Side-chain substitutions in an antibody Fv against an ATP-cone domain

The target was the ATP-cone domain of ribonucleoside-diphosphate reductase subunit alpha from Synechocystis sp.

Target sequence: IQVIRRDGSSTPLNIGKIRAVVDWACLGLEVNSIALEAGLTTRLREGISTREIQDNLISCALEMCSPNEPDWRYVAGRLHVWSLWKDTLV

Starting Fv, with heavy (H:) and light (L:) chains each numbered sequentially: VH: QVQLVQSGAEVKKPGASVKVSCKASGYTFEIFDIHWVRQAPGQGLEWMGRIFPGNGRTKYAPRLQDRVTMTRDTSTSTVYMELSSLRSEDTAVYYCARLNYFPPDPDDNIAYWGQGTTVTVSS VL: DVVMTQSPLSLPVTLGQPASISCKSSQSLDSLSSPLPYNWFQQRPGQSPRRLIYKASERDSGVPDRFSGSGSGTDFTLKISRVEAEDVGVYYCMQSFNNPLTFGQGTRLEIK

The two are predicted to dock like this:
Amino acid sequence: IQVIRRDGSSTPLNIGKIRAVVDWACLGLEVNSIALEAGLTTRLREGISTREIQDNLISCALEMCSPNEPDWRYVAGRLHVWSLWKDTLV
Amino acid sequence: QVQLVQSGAEVKKPGASVKVSCKASGYTFEIFDIHWVRQAPGQGLEWMGRIFPGNGRTKYAPRLQDRVTMTRDTSTSTVYMELSSLRSEDTAVYYCARLNYFPPDPDDNIAYWGQGTTVTVSS
Amino acid sequence: DVVMTQSPLSLPVTLGQPASISCKSSQSLDSLSSPLPYNWFQQRPGQSPRRLIYKASERDSGVPDRFSGSGSGTDFTLKISRVEAEDVGVYYCMQSFNNPLTFGQGTRLEIK
């Protein structure tokens, strides 16, 4: 799968970087990070943008929030703050 | 700018309790743990526990579990550490800290510590 | 509890020379964890601790590049390529994988 970066360039999907972000966002919370990675995988497509990947991670975490797994809201919060931080980088 | 500002020094007698506050600012309070670490005079660092401010969930060091309580007030972005049944060996500087990092961006990865609160337990 | 053992406990160094501090954990923390859960802290006299290294080898923002961390398994090292006067203080390793989080005993770095 090719991913479109913010500058318009194309690069192969780096699952290792995605896994690192997912593991970080779930660290110390009562959630299964594999579920978030799996949820993102179902939303990948050829030519997906890096912003779409970030938005899909946030949406996937919010969709998994439930009375049985309420910590997903904090996962989404971390991903949101991380996404905003990346938007302010040079 | 992230800040952790702690309450002032305390002098206590053995058997009493102490409650130290740590007011956080400059970041999203609810989504990152706050840790408490103490340091007796001339000694190393001892981890006491952590609190997750979003839901108040705590984890305590087993040696202190029966005497330590951590709480938070999300409306004031403040965490509290209370240590009961004080002994002379509880004399220490008590620190709160936010020890998170962000992937994979090193430019804003700084651990933040409070200024420390000296608690002296003496008869 | 994971015991973190530092050596040396006292490290007198000539200004401008390299320094190396070892930290050994009582069990391997280098399993399948994505973040390597080893940290190094510096505490200057009269100050709060300051994180130097997270994830075994990543520098905190604003930490000079003369500080580097490395290691795997149970053996971890903090290196200072050229010691400066401002580096005087106590250095602690810490593991953040298992509760309770545990620190090494500290290494006091002094200028000869």
């Amino acid at each position: 799968i090719q991913v479109i970066r913010r500058d318009g360039s194309s690069t192969p999907l780096n699952i290792g970087k995605i896994r690192a972000v997912v593991d970080w966002a779930c660290l110390g919370l009562e959630v299964n990070s594999i579920a978030l990675e799996a949820g993102l995988t179902t939303r990948l497509r050829e030519g997906i943008s890096t912003r779409e990947i970030q938005d899909n991670l946030i949406s996937c975490a919010l969709e998994m929030c439930s009375p049985n797994e309420p910590d997903w809201r904090y996962v989404a919060g971390r991903l949101h703050v991380w996404s905003l931080w990346k938007d302010t980088l040079v | 700018q992230v800040q952790l500002v702690q309450s002032g020094a305390e002098v206590k007698k053995p058997g009493a309790s102490v409650k130290v506050s740590c007011k956080a600012s400059g970041y999203t309070f609810e989504i990152f743990d706050i840790h408490w670490v103490r340091q007796a005079p001339g000694q190393g660092l001892e981890w006491m526990g952590r609190i997750f401010p979003g839901n108040g969930r705590t984890k305590y060091a087993p040696r202190l579990q029966d005497r330590v309580t951590m709480t938070r007030d999300t409306s004031t972005s403040t965490v509290y550490m209370e240590l009961s049944s004080l002994r002379s060996e509880d004399t220490a500087v008590y620190y709160c800290a936010r020890l998170n990092y962000f992937p994979p961006d090193p430019d804003d990865n700084i651990a933040y510590w409070g200024q420390g609160t000296t608690v002296t337990v003496s008869s | 509890d994971v015991v973190m053992t530092q050596s040396p406990l006292s490290l007198p160094v000539t200004l401008g020379q390299p320094a190396s501090i070892s930290c050994k954990s009582s069990q391997s923390l280098d399993s399948l964890s994505s973040p390597l859960p080893y940290n190094w802290f510096q505490q200057r006299p009269g100050q709060s601790p300051r994180r130097l290294i997270y994830k075994a080898s990543e520098r905190d923002s604003g930490v000079p590049d003369r500080f580097s961390g490395s290691g795997s398994g149970t053996d971890f090292t903090l290196k200072i390529s050229r010691v400066e006067a401002e580096d005087v203080g106590v250095y602690y390793c810490m593991q953040s994988f298992n509760n309770p989080l545990t620190f090494g005993q500290g290494t006091r770095l002094e200028i000869k």

All structures were computed and each outcome reflects how a model scored the predicted interface; nothing was measured.

Round 1. H:p.Phe52Val + H:p.Tyr101Leu replaced two aromatic residues of the starting template. H:Phe52 in CDR-H2 had rested against target Leu29 and Tyr74, while H:Tyr101 in CDR-H3 had met target Trp24 through packing and a backbone hydrogen bond. The predicted loss was large. No reliable binding pose emerged, possibly because the smaller aliphatic side chains could not cover the same surface as the rings.

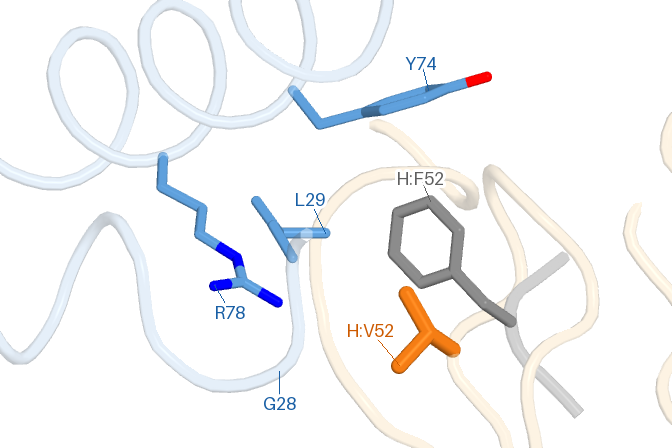
H:p.Phe52Val, with the old side chain in gray, the new one in orange, and target Gly28, Leu29, Tyr74 and Arg78 in blue. The close-ups each come from a single predicted structure, whose polar contacts are dashed; the discussion ignores those that don't recur across predictions.

Round 2. H:p.Asp108Tyr + L:p.Ser34Gly changed a CDR-H3 aspartate lying against target Trp85 and a CDR-L1 serine with no stable target contact. The variant scored below the template. It could not be placed with confidence, leaving it unclear whether the tyrosine's bulk or the glycine's flexibility was responsible.

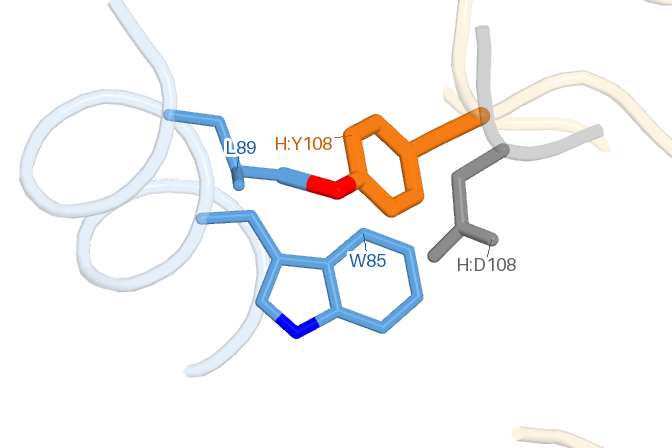
H:p.Asp108Tyr beside target Trp85 and Leu89.

Round 3. H:p.Ile31His + H:p.Asp107Asn altered CDR-H1 and CDR-H3. H:Ile31 had touched target Arg78 and Val81 and made a backbone hydrogen bond to that arginine, whereas H:Asp107 had no consistent partner. The predicted effect was strongly negative, and the pose was uncertain. A polar imidazole may have been a poor match for the valine and the aliphatic stem of the arginine.

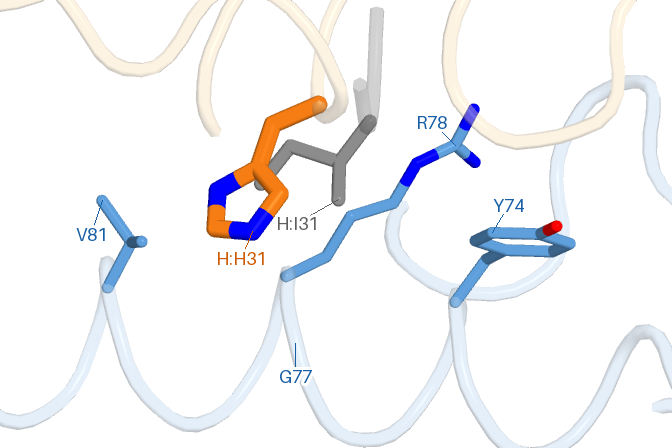
H:p.Ile31His laid onto the earlier design's pose, with target Tyr74, Gly77, Arg78 and Val81.

Round 4. H:p.Ile31Met + H:p.Gly54Val exchanged the same isoleucine, next to target Arg78 and Val81, and a CDR-H2 glycine whose backbone had hydrogen-bonded to target Tyr74. This pair was far inferior by the score and gave no dependable pose. Methionine is nonpolar but more flexible than isoleucine, and valine disfavors backbone angles open to glycine, so either could have contributed.

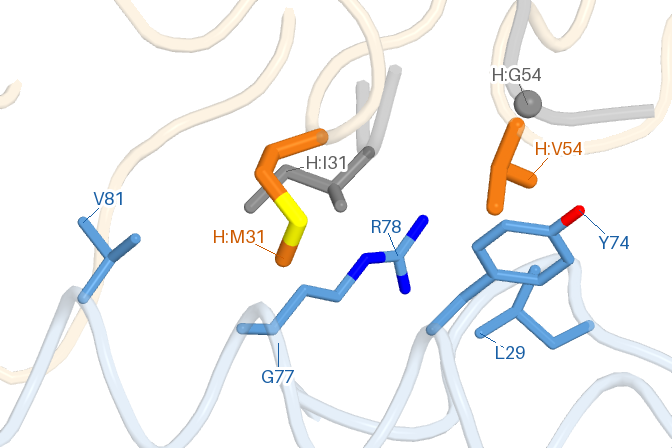
H:p.Ile31Met + H:p.Gly54Val laid onto the earlier design's pose, with target Leu29, Tyr74, Arg78 and Val81.

Round 5. H:p.Gly54Val + H:p.Arg57Tyr lay entirely in CDR-H2, where the glycine had bonded to target Tyr74 and the arginine had formed salt bridges with target Glu30 and Asp71. The change was computed to be unfavorable. No trustworthy pose was available, but removing a positive charge from between two carboxylates was a plausible cost, as was crowding at the glycine.

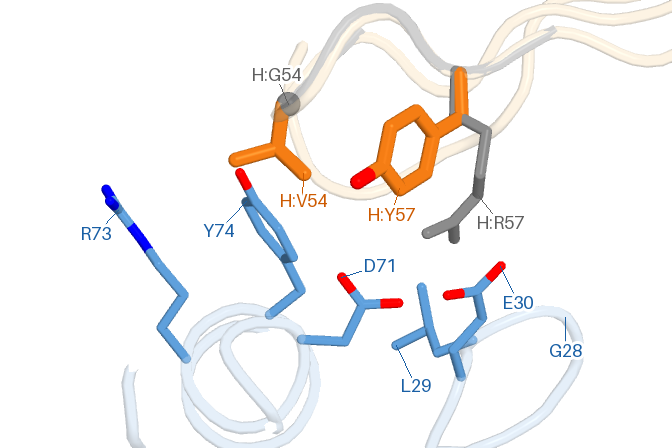
H:p.Gly54Val + H:p.Arg57Tyr laid onto the earlier design's pose, with target Glu30, Asp71, Arg73 and Tyr74.

Round 6. H:p.Phe32Glu + H:p.Phe102Ile removed two rings that had contacted target Trp24. H:Phe32 in CDR-H1 had also reached target Arg78, and H:Phe102 in CDR-H3 target Val81. A predicted loss followed, with no well-defined pose. Burying a carboxylate beside the tryptophan may have cost more than any attraction to the arginine could repay.

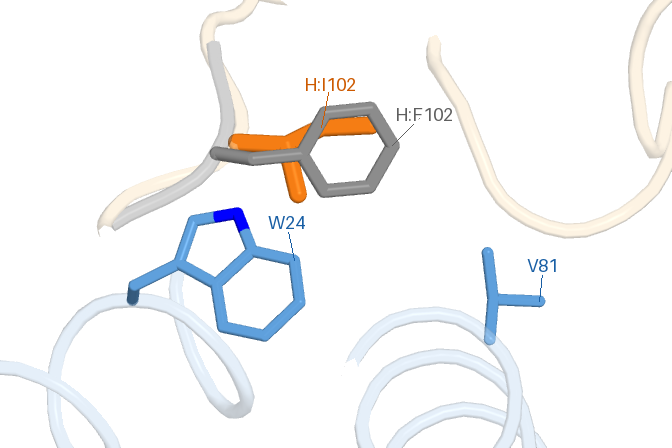
H:p.Phe102Ile with target Trp24 and Val81.

Round 7. H:p.Phe52Met + L:p.Ser34Met put methionine in place of both the ring on target Leu29 and Tyr74 and a serine without a regular contact. The variant scored far below the template, which was still the starting design. Its placement was unreliable, but the result suggested that hydrophobicity alone could not stand in for a flat, rigid ring at H:52.

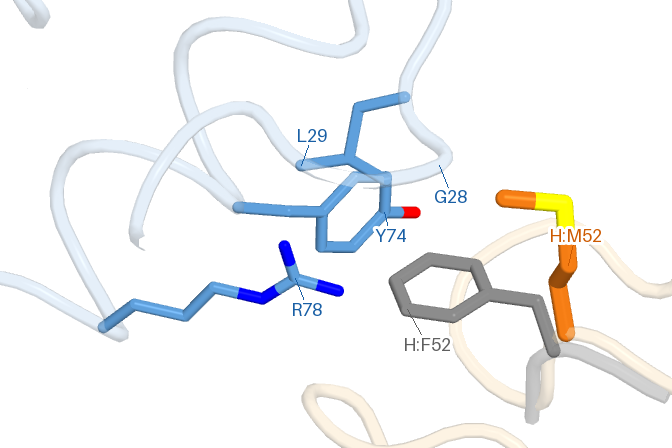
H:p.Phe52Met laid onto the earlier design's pose, with target Gly28, Leu29, Tyr74 and Arg78.

Round 8. H:p.Ile31Leu + H:p.Phe102Ser moved the branch point of the side chain on target Arg78 and Val81, and removed the ring on target Trp24 and Val81. The predicted effect was positive, and the variant became the template. H:Leu31 kept the backbone hydrogen bond and lay along the target helix at Tyr74, Gly77 and Arg78, while H:Ser102 only grazed target Trp24. H:Pro103, H:Pro104 and H:Pro106 gained contacts with target Trp82, Ala20 and Trp85 respectively, and H:Asn55 stopped packing against target Tyr74. Leucine may have fitted the helix better, or serine may have let CDR-H3 settle; the two effects were not separated.

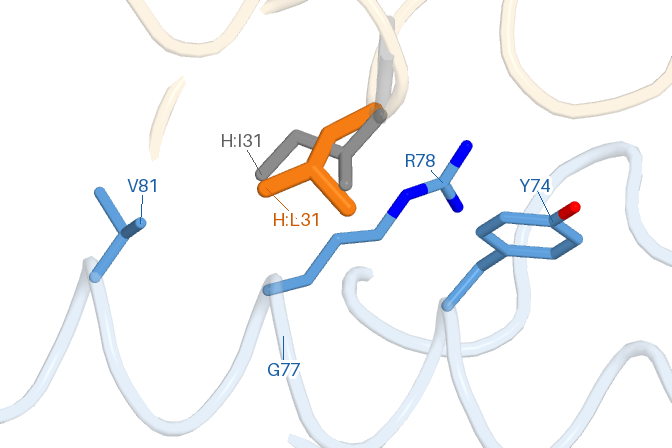
H:p.Ile31Leu with target Tyr74, Gly77, Arg78 and Val81.

Round 9. H:p.Glu30Tyr + H:p.Phe32Tyr placed two tyrosines in CDR-H1, where the glutamate had brushed target Tyr74 and the phenylalanine had leaned on target Trp24 and Arg78. The result was inferior by the score. H:Tyr30 found no lasting contact, and H:Tyr32 retained only the arginine. Also lost were the template's salt bridge from H:Asp105 to target Lys17 and the contact of H:Pro106 with target Trp85. The added hydroxyl at H:32 may have pushed the ring away from the tryptophan.

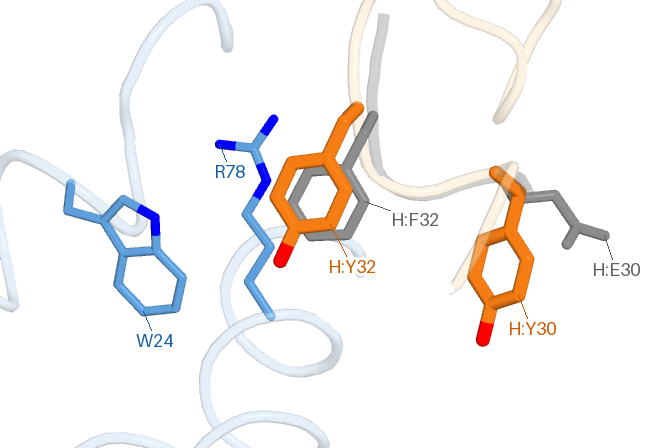
H:p.Glu30Tyr + H:p.Phe32Tyr with target Trp24 and Arg78.

Round 10. H:p.Pro103Ile + H:p.Asp108Tyr replaced a CDR-H3 proline nestled among target Trp24, Trp82 and Trp85, and an aspartate that by now had no stable partner. The pair was computed to be unfavorable. H:Tyr108 reached target Trp85 and Leu89, but H:Ile103 held only Trp24. H:Pro104 moved from target Ala20 to Trp24, and H:Asp105 and H:Pro106 lost target Lys17 and Trp85 respectively. The proline had probably maintained a loop shape worth more than the new tyrosine contacts.

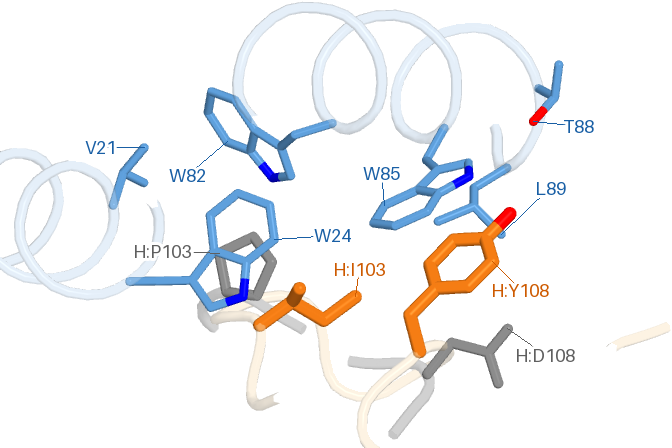
H:p.Pro103Ile + H:p.Asp108Tyr with target Trp24, Trp82, Trp85 and Leu89.

Round 11. H:p.Glu30Lys + H:p.Phe52Val reversed a charge at the edge of target Tyr74 and shortened the side chain covering target Leu29 and Tyr74. A large predicted loss resulted, without a credible pose. Sharing the valine with round 1 made the missing ring the likelier cause, although the lysine could not be excluded.

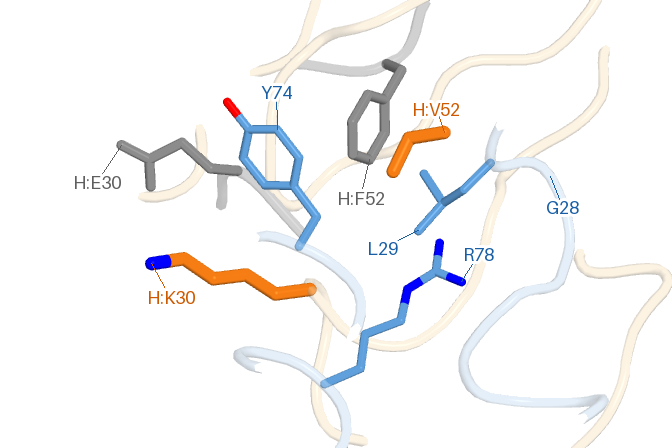
H:p.Glu30Lys + H:p.Phe52Val with target Gly28, Leu29, Tyr74 and Arg78.

Round 12. H:p.Gly54Val + H:p.Pro106Leu changed the glycine bonded to target Tyr74 and a CDR-H3 proline resting on target Trp85 and Leu89. The variant scored below the template. H:Val54 touched the tyrosine but lacked the backbone hydrogen bond, and H:Leu106 lay against target Trp82 and Trp85. Trading that bond for nonpolar contact was a likely penalty, consistent with rounds 4 and 5.

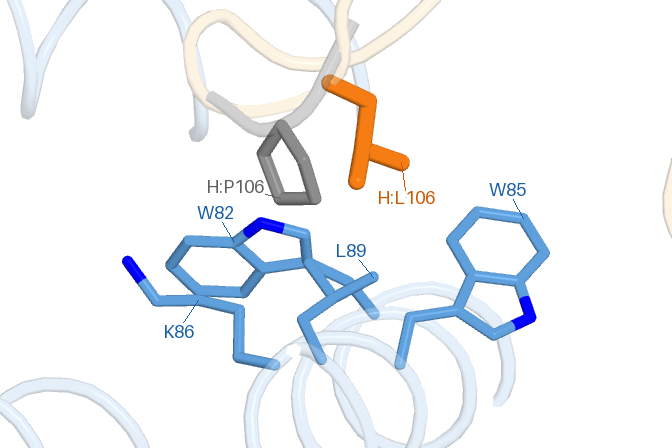
H:p.Pro106Leu with target Trp82, Trp85, Lys86 and Leu89.

Round 13. H:p.Pro106Gly + L:p.Ser33Arg removed the same proline from target Trp85 and Leu89 and lengthened a CDR-L1 residue that had scarcely reached target Asp23. This variant was superior by the score and became the template. In a shifted pose, L:Arg33 formed salt bridges with target Asp23 and Glu37 while lying against the similarly charged target Arg19. H:Gly106 had no persistent contact. H:Leu31 and H:Ser102 gained packing with target Val81 and Trp24 respectively, and H:Pro103 exchanged packing for a backbone hydrogen bond at target Trp82. H:Pro104 left target Ala20, and H:Asp105 lost its bridge to target Lys17. The arginine's salt bridges plausibly outweighed the repulsion and lost contacts, though glycine's freedom may also have helped.

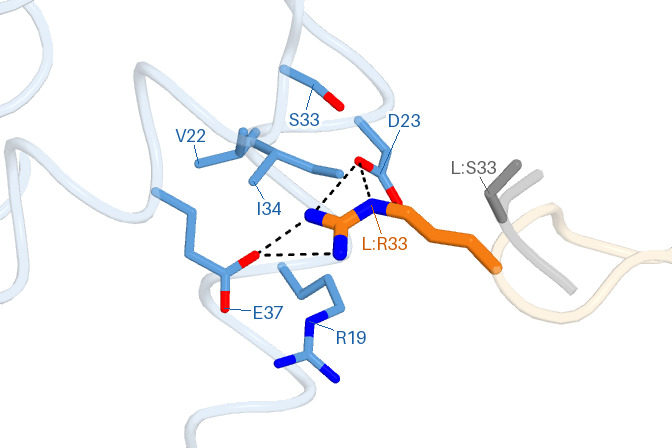
L:p.Ser33Arg with target Arg19, Asp23, Ile34 and Glu37.

Round 14. H:p.Phe52Met + H:p.Pro103Phe altered the ring on target Leu29 and Tyr74 and the proline that had touched target Val21 and Trp24 and bonded to Trp82. The predicted effect was strongly negative. H:Met52 kept both partners, and H:Phe103 contacted target Trp24, Val81, Trp82 and Trp85. However, the pose moved, and target Trp24 lost its backbone hydrogen bond with H:Tyr101 and its packing with H:Ser102. The bulky ring may have displaced CDR-H3, and methionine may again have been a poor replacement despite reaching the same residues.

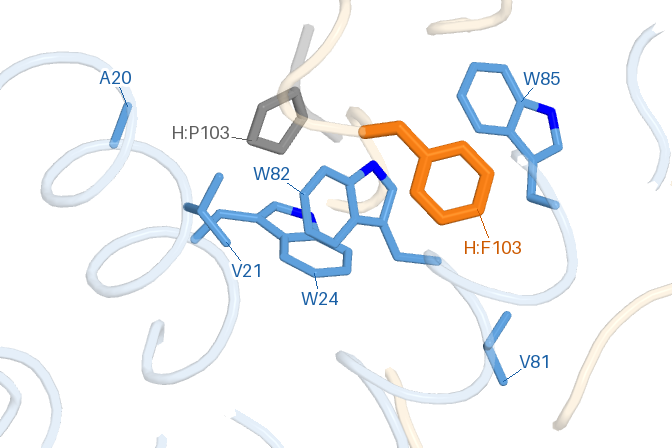
H:p.Pro103Phe with target Val21, Trp24, Val81, Trp82 and Trp85.

Round 15. H:p.Asp33Phe + H:p.Asp107Phe turned two aspartates, in CDR-H1 and CDR-H3, into aromatic residues; neither had engaged the target consistently. The pair brought a predicted gain and was carried forward as the template. H:Phe33 settled on target Gly28 and H:Phe107 on target Trp85. H:Tyr101 added target Leu27, H:Pro104 added target Lys17, and H:Pro103 returned from hydrogen bonding to packing at target Trp82. The contacts that H:Leu31 and H:Ser102 had acquired in round 13 disappeared. One or both rings probably helped by covering nonpolar surface that the carboxylates had left unused.

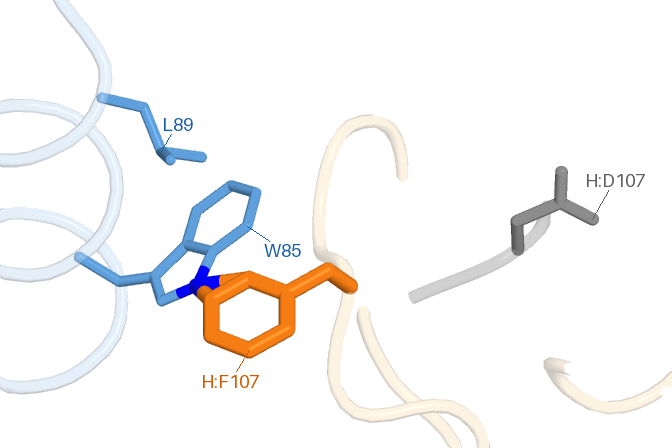
H:p.Asp107Phe with target Trp85 and Leu89, the old binder laid onto the new pose.

Round 16. L:p.Leu36Asn + L:p.Ser96Asp made two positions in CDR-L1 and CDR-L3 more polar, neither having had a regular target contact. The score was essentially unchanged, and the template was retained. The new side chains did not engage the target either, which probably explained the neutral result. Elsewhere, H:Asn55 gained contacts with target Asp71 and Tyr74, while H:Tyr101 and L:Arg33 lost packing with target Trp24 and Ile34 respectively.

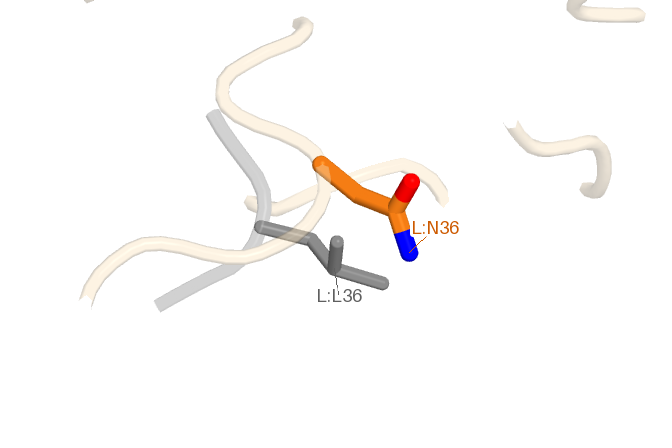
L:p.Leu36Asn, with no target residue near enough to be drawn.

The best design was the round 15 template, which scored far above the start and had a confidently predicted interface. It carried H:p.Ile31Leu + H:p.Asp33Phe + H:p.Phe102Ser + H:p.Pro106Gly + H:p.Asp107Phe + L:p.Ser33Arg.

Final sequence: VH: QVQLVQSGAEVKKPGASVKVSCKASGYTFELFFIHWVRQAPGQGLEWMGRIFPGNGRTKYAPRLQDRVTMTRDTSTSTVYMELSSLRSEDTAVYYCARLNYSPPDGFDNIAYWGQGTTVTVSS VL: DVVMTQSPLSLPVTLGQPASISCKSSQSLDSLRSPLPYNWFQQRPGQSPRRLIYKASERDSGVPDRFSGSGSGTDFTLKISRVEAEDVGVYYCMQSFNNPLTFGQGTRLEIK

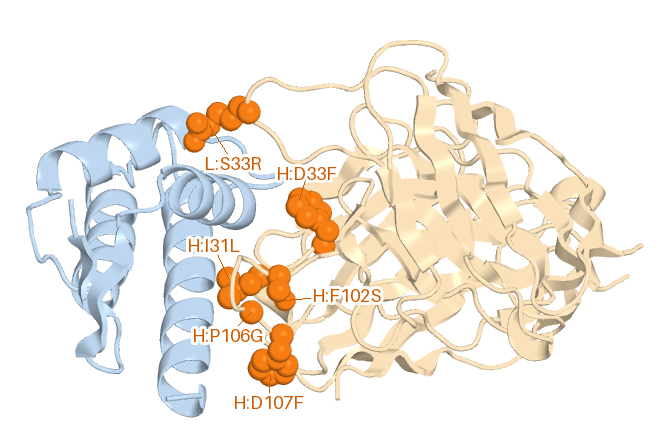
The whole final complex, with the target in pale blue, the binder in pale orange and side chains that differ from the start as orange spheres.

The predictions favored a largely nonpolar heavy-chain surface. It included leucine at H:31 along target Tyr74, Gly77 and Arg78, phenylalanine at H:32 and tyrosine at H:101 on target Trp24, and phenylalanine at H:52 over target Leu29 and Tyr74. Further rings at H:33 and H:107 covered target Gly28 and Trp85. Compact residues seemed to matter too: glycine at H:54 for its backbone bond to target Tyr74, and proline at H:103 against target Trp24 and Trp82, with small residues accepted at H:102 and H:106. Complementary charges completed the modelled interface, with H:Arg57 at target Glu30 and Asp71, H:Asp105 at target Lys17 and Lys86, and L:Arg33 at target Asp23 and Glu37.

Because substitutions always came in pairs, each single-position preference remained an inference. With that limit, the predictions argued against valine or methionine at H:52, histidine or methionine at H:31, glutamate or tyrosine at H:32, valine at H:54 and tyrosine at H:57 or H:108. They also disfavored larger hydrophobic residues at H:103, where the loop's existing fit appeared to count for more than added bulk.